Mutations in a nanobody designed against a DUF2513 domain-containing protein

The target is a DUF2513 domain-containing protein from a Gemmatimonadales bacterium.

Target sequence: MKRDSILLARILKTIEAAPYDFSDTPLDLDLEGYSEDAIAYHVLLLHEAGMITASTHGISDDGRIRPRPIRLTWKGHEYLERTANGMSEEA

Starting nanobody (the binder), numbered sequentially along the chain: QVQLQESGGGLVQPGGSLRLSCAASGSTSRIFATGWYRQAPGKQREQVATIFRGGFTLYADSVKGRFTISRDNAKNTVYLQMNSLKPEDTAVYYCNARFFSSPRSASESWGQGTQVTVSS

A model of the two together, with the target as the first chain:
Amino acid sequence: MKRDSILLARILKTIEAAPYDFSDTPLDLDLEGYSEDAIAYHVLLLHEAGMITASTHGISDDGRIRPRPIRLTWKGHEYLERTANGMSEEA
Amino acid sequence: QVQLQESGGGLVQPGGSLRLSCAASGSTSRIFATGWYRQAPGKQREQVATIFRGGFTLYADSVKGRFTISRDNAKNTVYLQMNSLKPEDTAVYYCNARFFSSPRSASESWGQGTQVTVSS
């Protein structure tokens, strides 16, 4: 599955916008134009890059473990601040 | 709940311009992103442009440099300025607003759509 820079930005901006509720409850994402698998893969990539914390123990309807995002890390905030004025271009 | 009203669609020749408007009403204080999607017949709905709280914008590659999204917070209205229109921009354009229905659940509302037709 190809990395989509627009999807990465939408995920990060959605997590940034989420109200802080003093819990580690995962954020429930539904992004039109993207499959559940595409969203999960990009959440995994952001977690591996240290940009978000995520739940990796959730079970989806099909019995597969798909990561769900919780919050931005310090690194995630810094990344968004560096990219705040535009979309990443894909060559 | 959030209600969205689009306006500004129409028929235009290639190279022409249109400005779409999306007025939001209802529980608008929880909106964190507003944007435009489009759907041509027989195709999947695709993202066009989004503006987030704080002014961050995203554009699809196919419209970058030609379309501009902007927001008037006093009117709860988002605009899409579409310049240098091409026949491939022909679609129904839908306004979309994203908001948190609960602290950990993002939801969206859709407008009814407005037709944009680019044809000689």
């Amino acid at each position: 599955m190809k990395r989509d820079s627009i999807l990465l930005a939408r995920i990060l901006k959605t997590i940034e916008a989420a109200p802080y509720d003093f819990s580690d409850t995962p954020l429930d994402l539904d992004l039109e134009g993207y499959s559940e698998d595409a969203i999960a893969y990009h959440v995994l990539l952001l977690h591996e890059a240290g940009m978000i914390t995520a739940s990796t123990h959730g079970i989806s309807d099909d019995g597969r473990i798909r990561p769900r995002p919780i919050r931005l890390t310090w690194k995630g905030h810094e990344y968004l601040e560096r990219t705040a004025n535009g979309m990443s271009e894909e060559a | 709940q959030v209600q969205l009203q689009e306006s500004g669609g129409g028929l235009v020749q290639p190279g022409g311009s249109l400005r779409l408007s999306c007025a939001a009403s209802g529980s608008t204080s929880r909106i964190f992103a507003t944007g435009w999607y489009r759907q041509a017949p027989g195709k999947q709905r695709e993202q066009v442009a989004t503006i987030f709280r704080g002014g961050f914008t995203l554009y699809a590659d196919s419209v970058k440099g030609r379309f501009t999204i902007s927001r008037d917070n006093a009117k709860n209205t988002v605009y899409l300025q579409m310049n240098s229109l091409k026949p491939e921009d022909t679609a129904v354009y839908y306004c979309n607003a994203r908001f948190f229905s609960s602290p950990r659940s993002a939801s969206e509302s859709w407008g009814q759509g407005t037709q944009v037709t680019v044809s000689s």

All structures and outcomes described here are computational predictions about the binding interface, and none has been measured.

Step 1. Glutamine in place of the binder's Glu108, in CDR3, is a predicted gain for binding. The glutamate sits close to the target's Asp30 and Glu32, which share its negative charge. The neutral amide of glutamine instead rests against Asp30 and hydrogen-bonds to it, so a repulsion has probably become an attraction. The binder's Phe100 also picks up the target's Thr14. This variant becomes the best design so far.

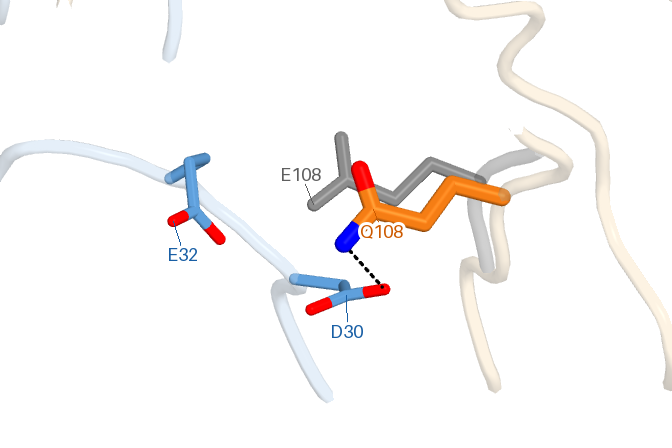
Glutamine (orange) in place of Glu108 (gray), with the target's Asp30 and Glu32 in blue. Here and below, any dashes link polar atoms that lie close in one sampled model; some don't hold up in repeat predictions, and the text doesn't count them.

Step 2. By the model's reckoning, the variant with tryptophan in place of Phe32 (CDR1) and tyrosine in place of Phe100 (CDR3) is a far weaker binder than the best design so far. Both phenylalanines lie against the target's helical Thr14 and Ala17, and Phe100 extends to Ala18, Pro19 and Leu27. The variant cannot be placed reliably on the target. Larger, more polar rings may fit this mostly nonpolar patch poorly, but neither mutation can be blamed alone.

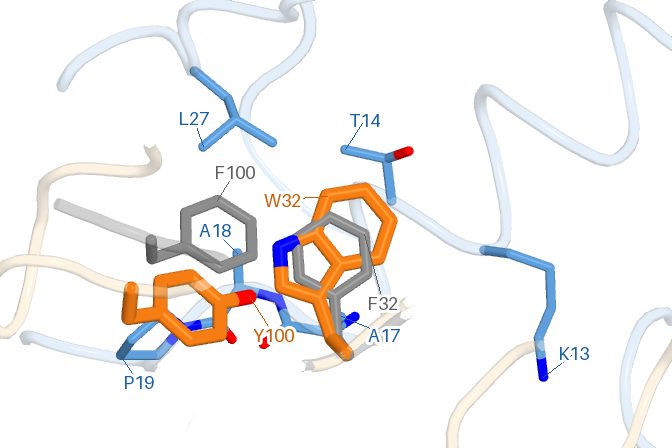
Tryptophan in place of Phe32 and tyrosine in place of Phe100, laid onto the earlier design's pose, with target residues including Thr14, Ala17 and Pro19.

Step 3. Modeling suggests that, with tyrosine in place of Ala106 in CDR3, the binder loses affinity for the target. The alanine makes a backbone-to-backbone hydrogen bond with the target's Asp28. Tyrosine trades this for contact with Thr14 and Leu29 and a hydrogen bond to the Asp30 backbone. Meanwhile the binder's Phe100 loses Thr14 and Leu27, and its Arg104 loses Leu27, so in this setting the ring may displace more than it adds. Ala106 stays.

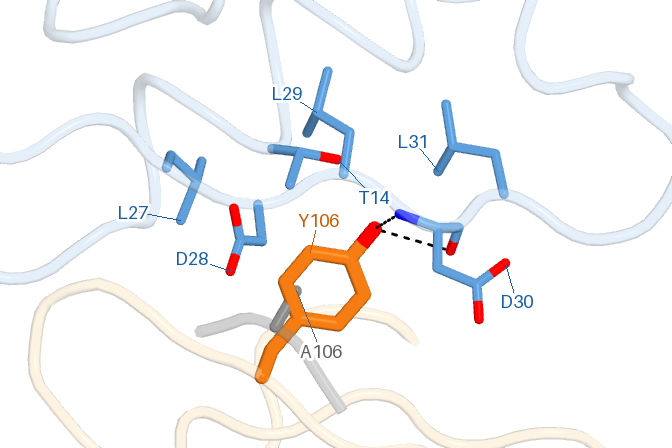
Tyrosine in place of Ala106, with the target's Thr14 and Leu27 through Leu31.

Step 4. For tryptophan in place of Tyr59, in CDR2, the prediction amounts to a neutral change. The tyrosine only grazes the target's Ile6, and tryptophan does no more than brush Ile6 and Glu90. The position seems too peripheral for a larger ring to matter, and the mutation is not carried forward.

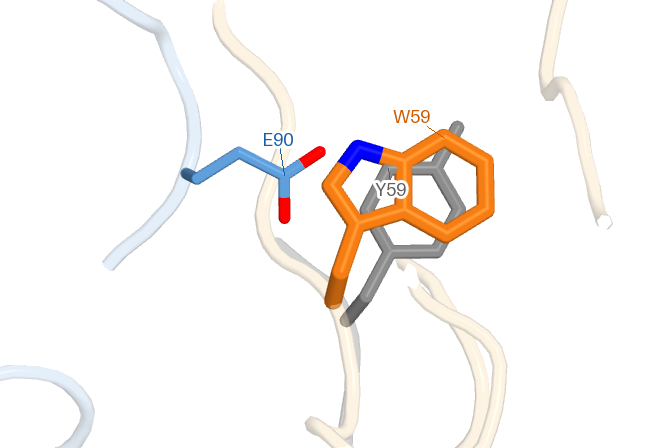
Tryptophan in place of Tyr59, with the target's Glu90.

Step 5. Taken together, leucine in place of Phe56 (CDR2) and isoleucine in place of Phe100 appear in the model to disfavor binding strongly. Phe56 lies against Ala9 and Lys13 of the target helix, while Phe100 spans the patch from Thr14 to Leu27. The variant has no dependable pose. Both replacements are hydrophobic, so the loss of broad, flat rings may be the cause, though their shares cannot be separated. Both phenylalanines stay.

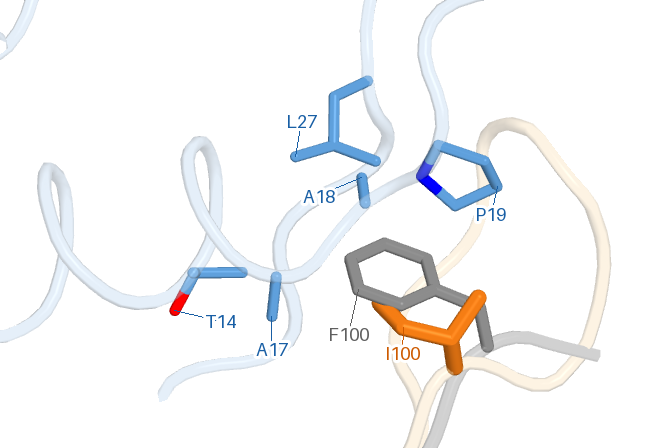
Isoleucine in place of Phe100, with the target's Thr14, Ala17, Ala18, Pro19 and Leu27.

Step 6. The variant with methionine in place of Leu58, in CDR2, is expected to bind the target much worse. Methionine keeps leucine's contacts with the target's Ala9 and Arg10 and adds Ile6. Elsewhere, the binder's Tyr37 loses the target's Glu32, and Phe100 loses Thr14 and Leu27. The longer side chain may shift the whole binder, although the local contacts do not explain so large a loss.

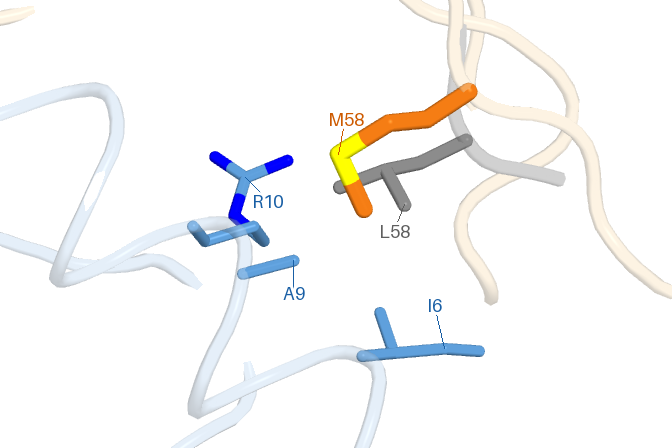
Methionine in place of Leu58, with the target's Ile6, Ala9 and Arg10.

Step 7. Alanine in place of Arg98 with serine in place of Pro103, both in CDR3, is predicted to be binding-neutral. Arg98 hydrogen-bonds to the backbone of the target's Asp30 but sits near the like-charged Arg10, and alanine gives up both interactions. Serine keeps proline's contact with the target's Asp21 and adds a hydrogen bond. The binder's Phe56 also reaches Thr83, and its Gln108 bonds to the Asp30 backbone. Gains and losses may cancel, and neither mutation is kept.

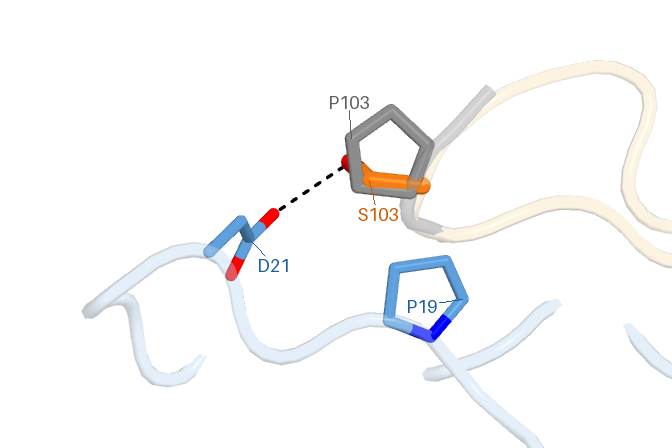
Serine in place of Pro103, with the target's Pro19 and Asp21.

Step 8. As the model has it, the variant with valine in place of Phe56 and tyrosine in place of Phe100 is a far weaker binder than the best design so far. Its position on the target is uncertain, so no new contacts can be read. Valine may be too short to cover the target's Ala9 and Lys13, and tyrosine's hydroxyl may be unwelcome near Ala18, Pro19 and Leu27. Either could be responsible.

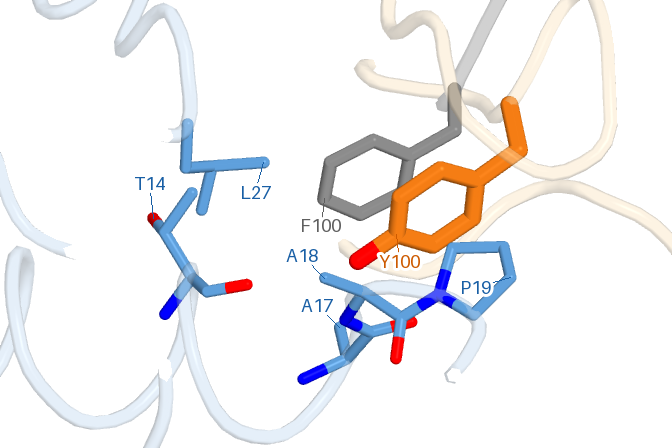
Tyrosine in place of Phe100, laid onto the earlier design's pose, with the target's Thr14, Ala17, Ala18, Pro19 and Leu27.

Step 9. Modeling suggests that, with glutamate in place of Leu58, the binder loses a great deal of affinity. No trustworthy pose emerges, even though the target's Arg10 offers an opposite charge. Together with the methionine result, this suggests that the site over Ala9 and Arg10 favors leucine's compact, branched, nonpolar shape. Leu58 stays.

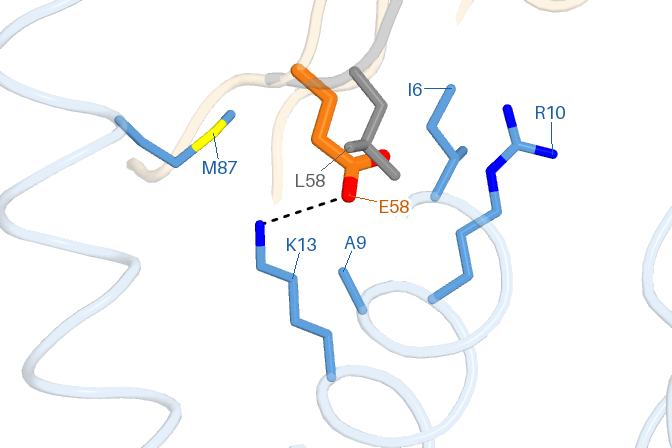
Glutamate in place of Leu58, with the target's Ile6, Ala9, Arg10, Lys13 and Met87.

Step 10. For asparagine in place of Arg98 with tyrosine in place of Ala106, the computed verdict is an improvement. Asparagine only skims the target's Arg10, giving up arginine's bond to Asp30 but ending the like-charge encounter. Tyrosine lies against the target's Thr14, Leu27, Leu29 and Asp30 and hydrogen-bonds to the Asp30 backbone, as the binder's Gln108 now does. Framework Arg45 reaches the target's Glu32, while Phe100 loses Thr14 and Leu27 and Arg104 loses its backbone bond to Asp28. Because tyrosine alone is unfavorable in step 3, shortening residue 98 may make room for it. Both mutations are carried forward.

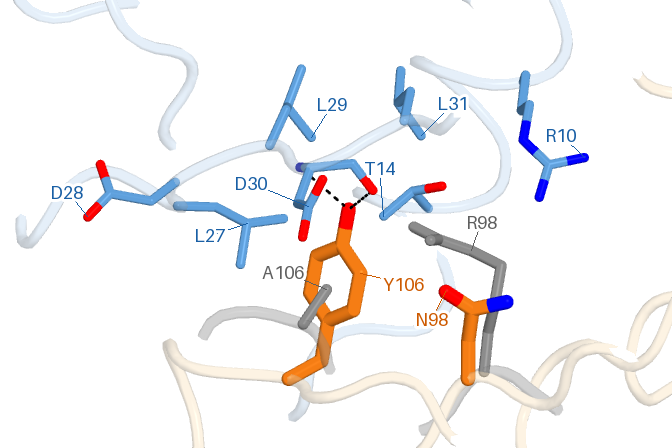
Asparagine in place of Arg98 and tyrosine in place of Ala106, with the target's Arg10, Thr14 and Leu27 through Leu31.

Step 11. In combination, methionine in place of Leu58 and alanine in place of Tyr106 appear to disfavor binding in the prediction. Methionine again adds the target's Ile6. Alanine restores the backbone bond to Asp28 but surrenders the ring's contacts with Thr14 and the loop around Leu29. The binder's Arg104 gains bonds to the Pro19 and Asp28 backbones, while contacts with Asp21 are lost. Methionine is already unfavorable alone, so the cost of alanine is unclear.

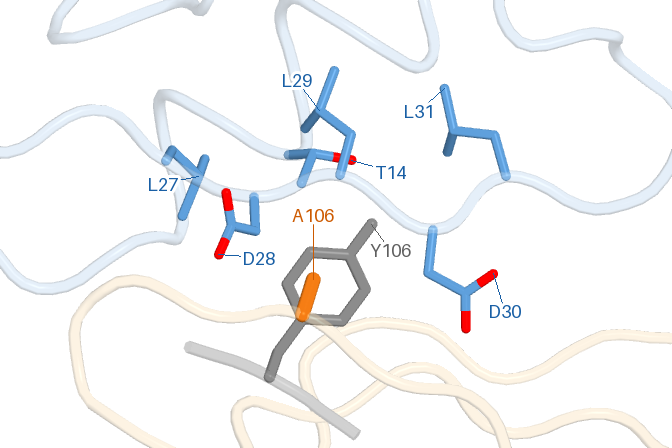
Alanine in place of Tyr106, with the target's Thr14 and Leu27 through Leu31.

Step 12. The variant with phenylalanine in place of Tyr106 is predicted to bind the target worse. The ring still meets the target's Thr14 and Leu29 and gains Leu31, but it loses Leu27 and Asp30, including the backbone hydrogen bond. The binder's Arg45 also leaves Glu32, and its Pro103 and Arg104 leave Asp21. Only a hydroxyl has been removed, so that group probably helps seat the ring against the loop. Tyr106 stays.

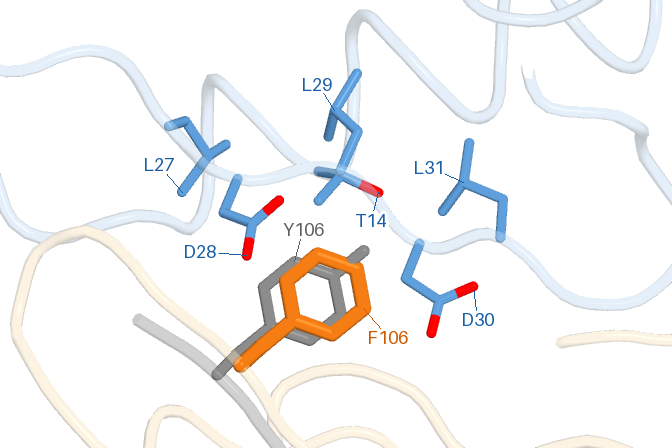
Phenylalanine in place of Tyr106, with the target's Thr14 and Leu27 through Leu31.

Step 13. Glutamine in place of Asn98 with phenylalanine in place of Tyr106 is a modeled loss for binding. The longer amide reaches the target's Arg10 and hydrogen-bonds to it. Phenylalanine keeps only Thr14 and Leu29, and neither it nor the binder's Gln108 bonds to the Asp30 backbone. The new bond to Arg10 apparently does not make up for the missing hydroxyl, and the pair is set aside.

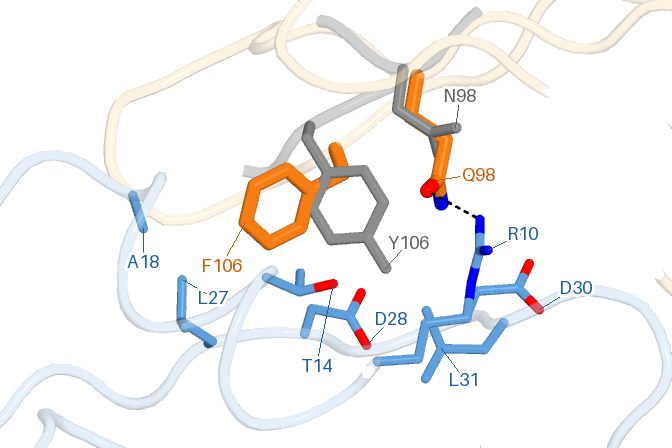
Glutamine in place of Asn98 and phenylalanine in place of Tyr106, with target residues including Arg10, Thr14 and Asp30.

Step 14. By the model's reckoning, the variant with lysine in place of Thr50, in CDR2, is a far weaker binder than the best design so far. Threonine touches the target's Arg10 and hydrogen-bonds to it. Lysine keeps the contact but loses the bond and brings a positive charge up to the arginine, which probably accounts for the loss. The binder's Tyr106 also slips off Asp30. Thr50 stays.

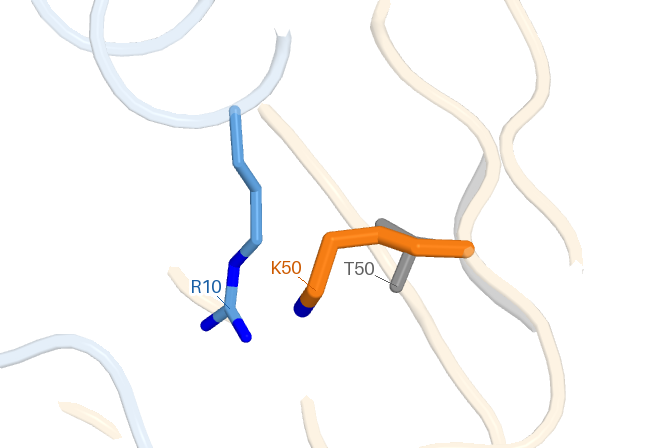
Lysine in place of Thr50, with the target's Arg10.

Step 15. Modeling suggests that, with serine in place of Pro103 and lysine in place of Ser105, both in CDR3, the binder gains affinity. Pro103 touches the target's Asp21 and Ser105 grazes Leu27, yet neither replacement makes a lasting contact. Instead, the binder's Phe100 regains Thr14 and Leu27, and its Arg104 exchanges contact with Asp21 for a bond to the Pro19 backbone. Tyr106 gives up Leu27 and its hydrogen bond to Asp30. The benefit may come from CDR3 settling differently, or from added positive charge near an acidic loop, and cannot be assigned to either mutation. Both are carried forward.

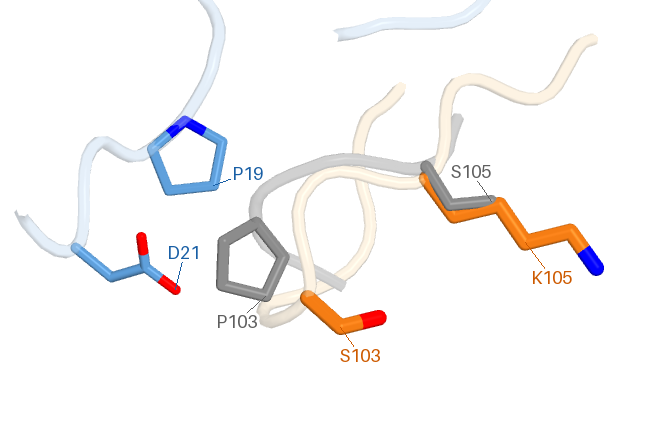
Serine in place of Pro103 and lysine in place of Ser105, with the target's Pro19 and Asp21.

Step 16. For leucine in place of Phe100, the predicted result is a large setback. Phenylalanine covers the target's Thr14, Ala17, Ala18, Pro19 and Leu27, whereas leucine reaches only Ala18. The binder's Tyr106 gains Leu27 and a bond to the Thr14 backbone but loses Leu31. This single mutation suggests that hydrophobicity alone is not enough, and that the patch needs the breadth of the ring.

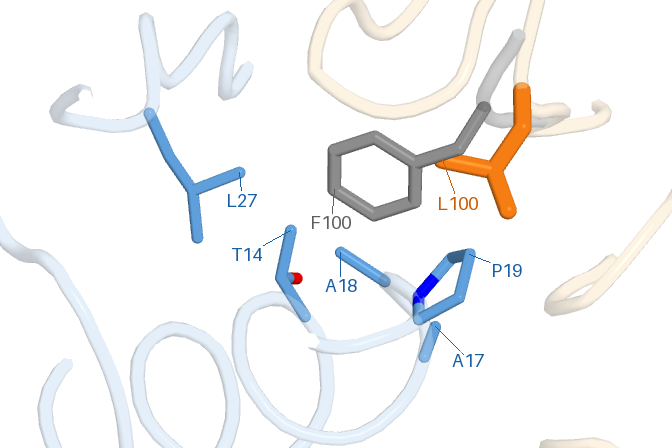
Leucine in place of Phe100, with the target's Thr14, Ala17, Ala18, Pro19 and Leu27.

Step 17. Taken together, asparagine in place of Phe32 and alanine in place of Phe100 appear in the model to disfavor binding strongly. Both rings covering the target's Thr14 and Ala17 are gone, and the variant cannot be positioned with any certainty. The smaller side chains presumably leave this patch uncovered, although the share due to position 32 is unknown.

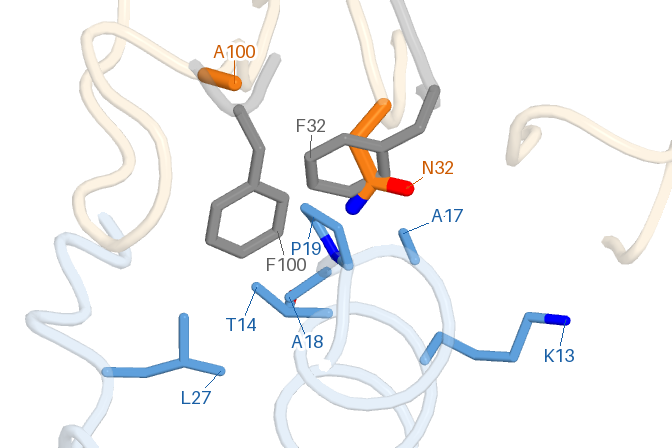
Asparagine in place of Phe32 and alanine in place of Phe100, with target residues including Thr14, Ala17 and Pro19.

The best design overall comes from step 15 and carries Asn98, Ser103, Lys105, Tyr106 and Gln108. It is predicted to bind far better than the starting nanobody, and its interface is modeled with confidence.

Final sequence: QVQLQESGGGLVQPGGSLRLSCAASGSTSRIFATGWYRQAPGKQREQVATIFRGGFTLYADSVKGRFTISRDNAKNTVYLQMNSLKPEDTAVYYCNANFFSSSRKYSQSWGQGTQVTVSS

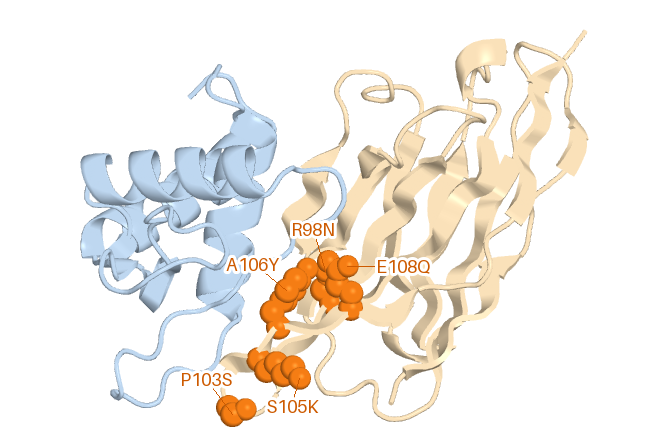
The final complex, with the target in pale blue, the binder in pale orange and the side chains that differ from the start as orange spheres.

The predictions favor a binder that covers the target helix from Ala9 to Ala17 and the loop that follows with well-fitted nonpolar side chains. The clearest cases are phenylalanine at binder position 100, across the target's Thr14, Ala17, Ala18, Pro19 and Leu27, and leucine at 58, over Ala9 and Arg10. Phe32, Phe52 and Phe56 also lie along the helix, although 32 and 56 are only varied together with 100, and 52 is untested. Around the target's Arg10, the predictions favor neutral hydrogen-bonding groups, supplied by Thr50, Tyr37 and Gln47. Along the target's loop, they favor tyrosine at 106 when paired with asparagine at 98, and a neutral amide at 108. The binder's Arg104, also untested, bonds to the backbone of the target's Pro19, Thr25 and Ile70, while Ser103 and Lys105 seem to help indirectly. The predictions argue against a positive charge beside Arg10, a negative charge beside Asp30 and Glu32, a longer or charged side chain at 58, removing the hydroxyl of Tyr106, and replacing the ring of Phe100.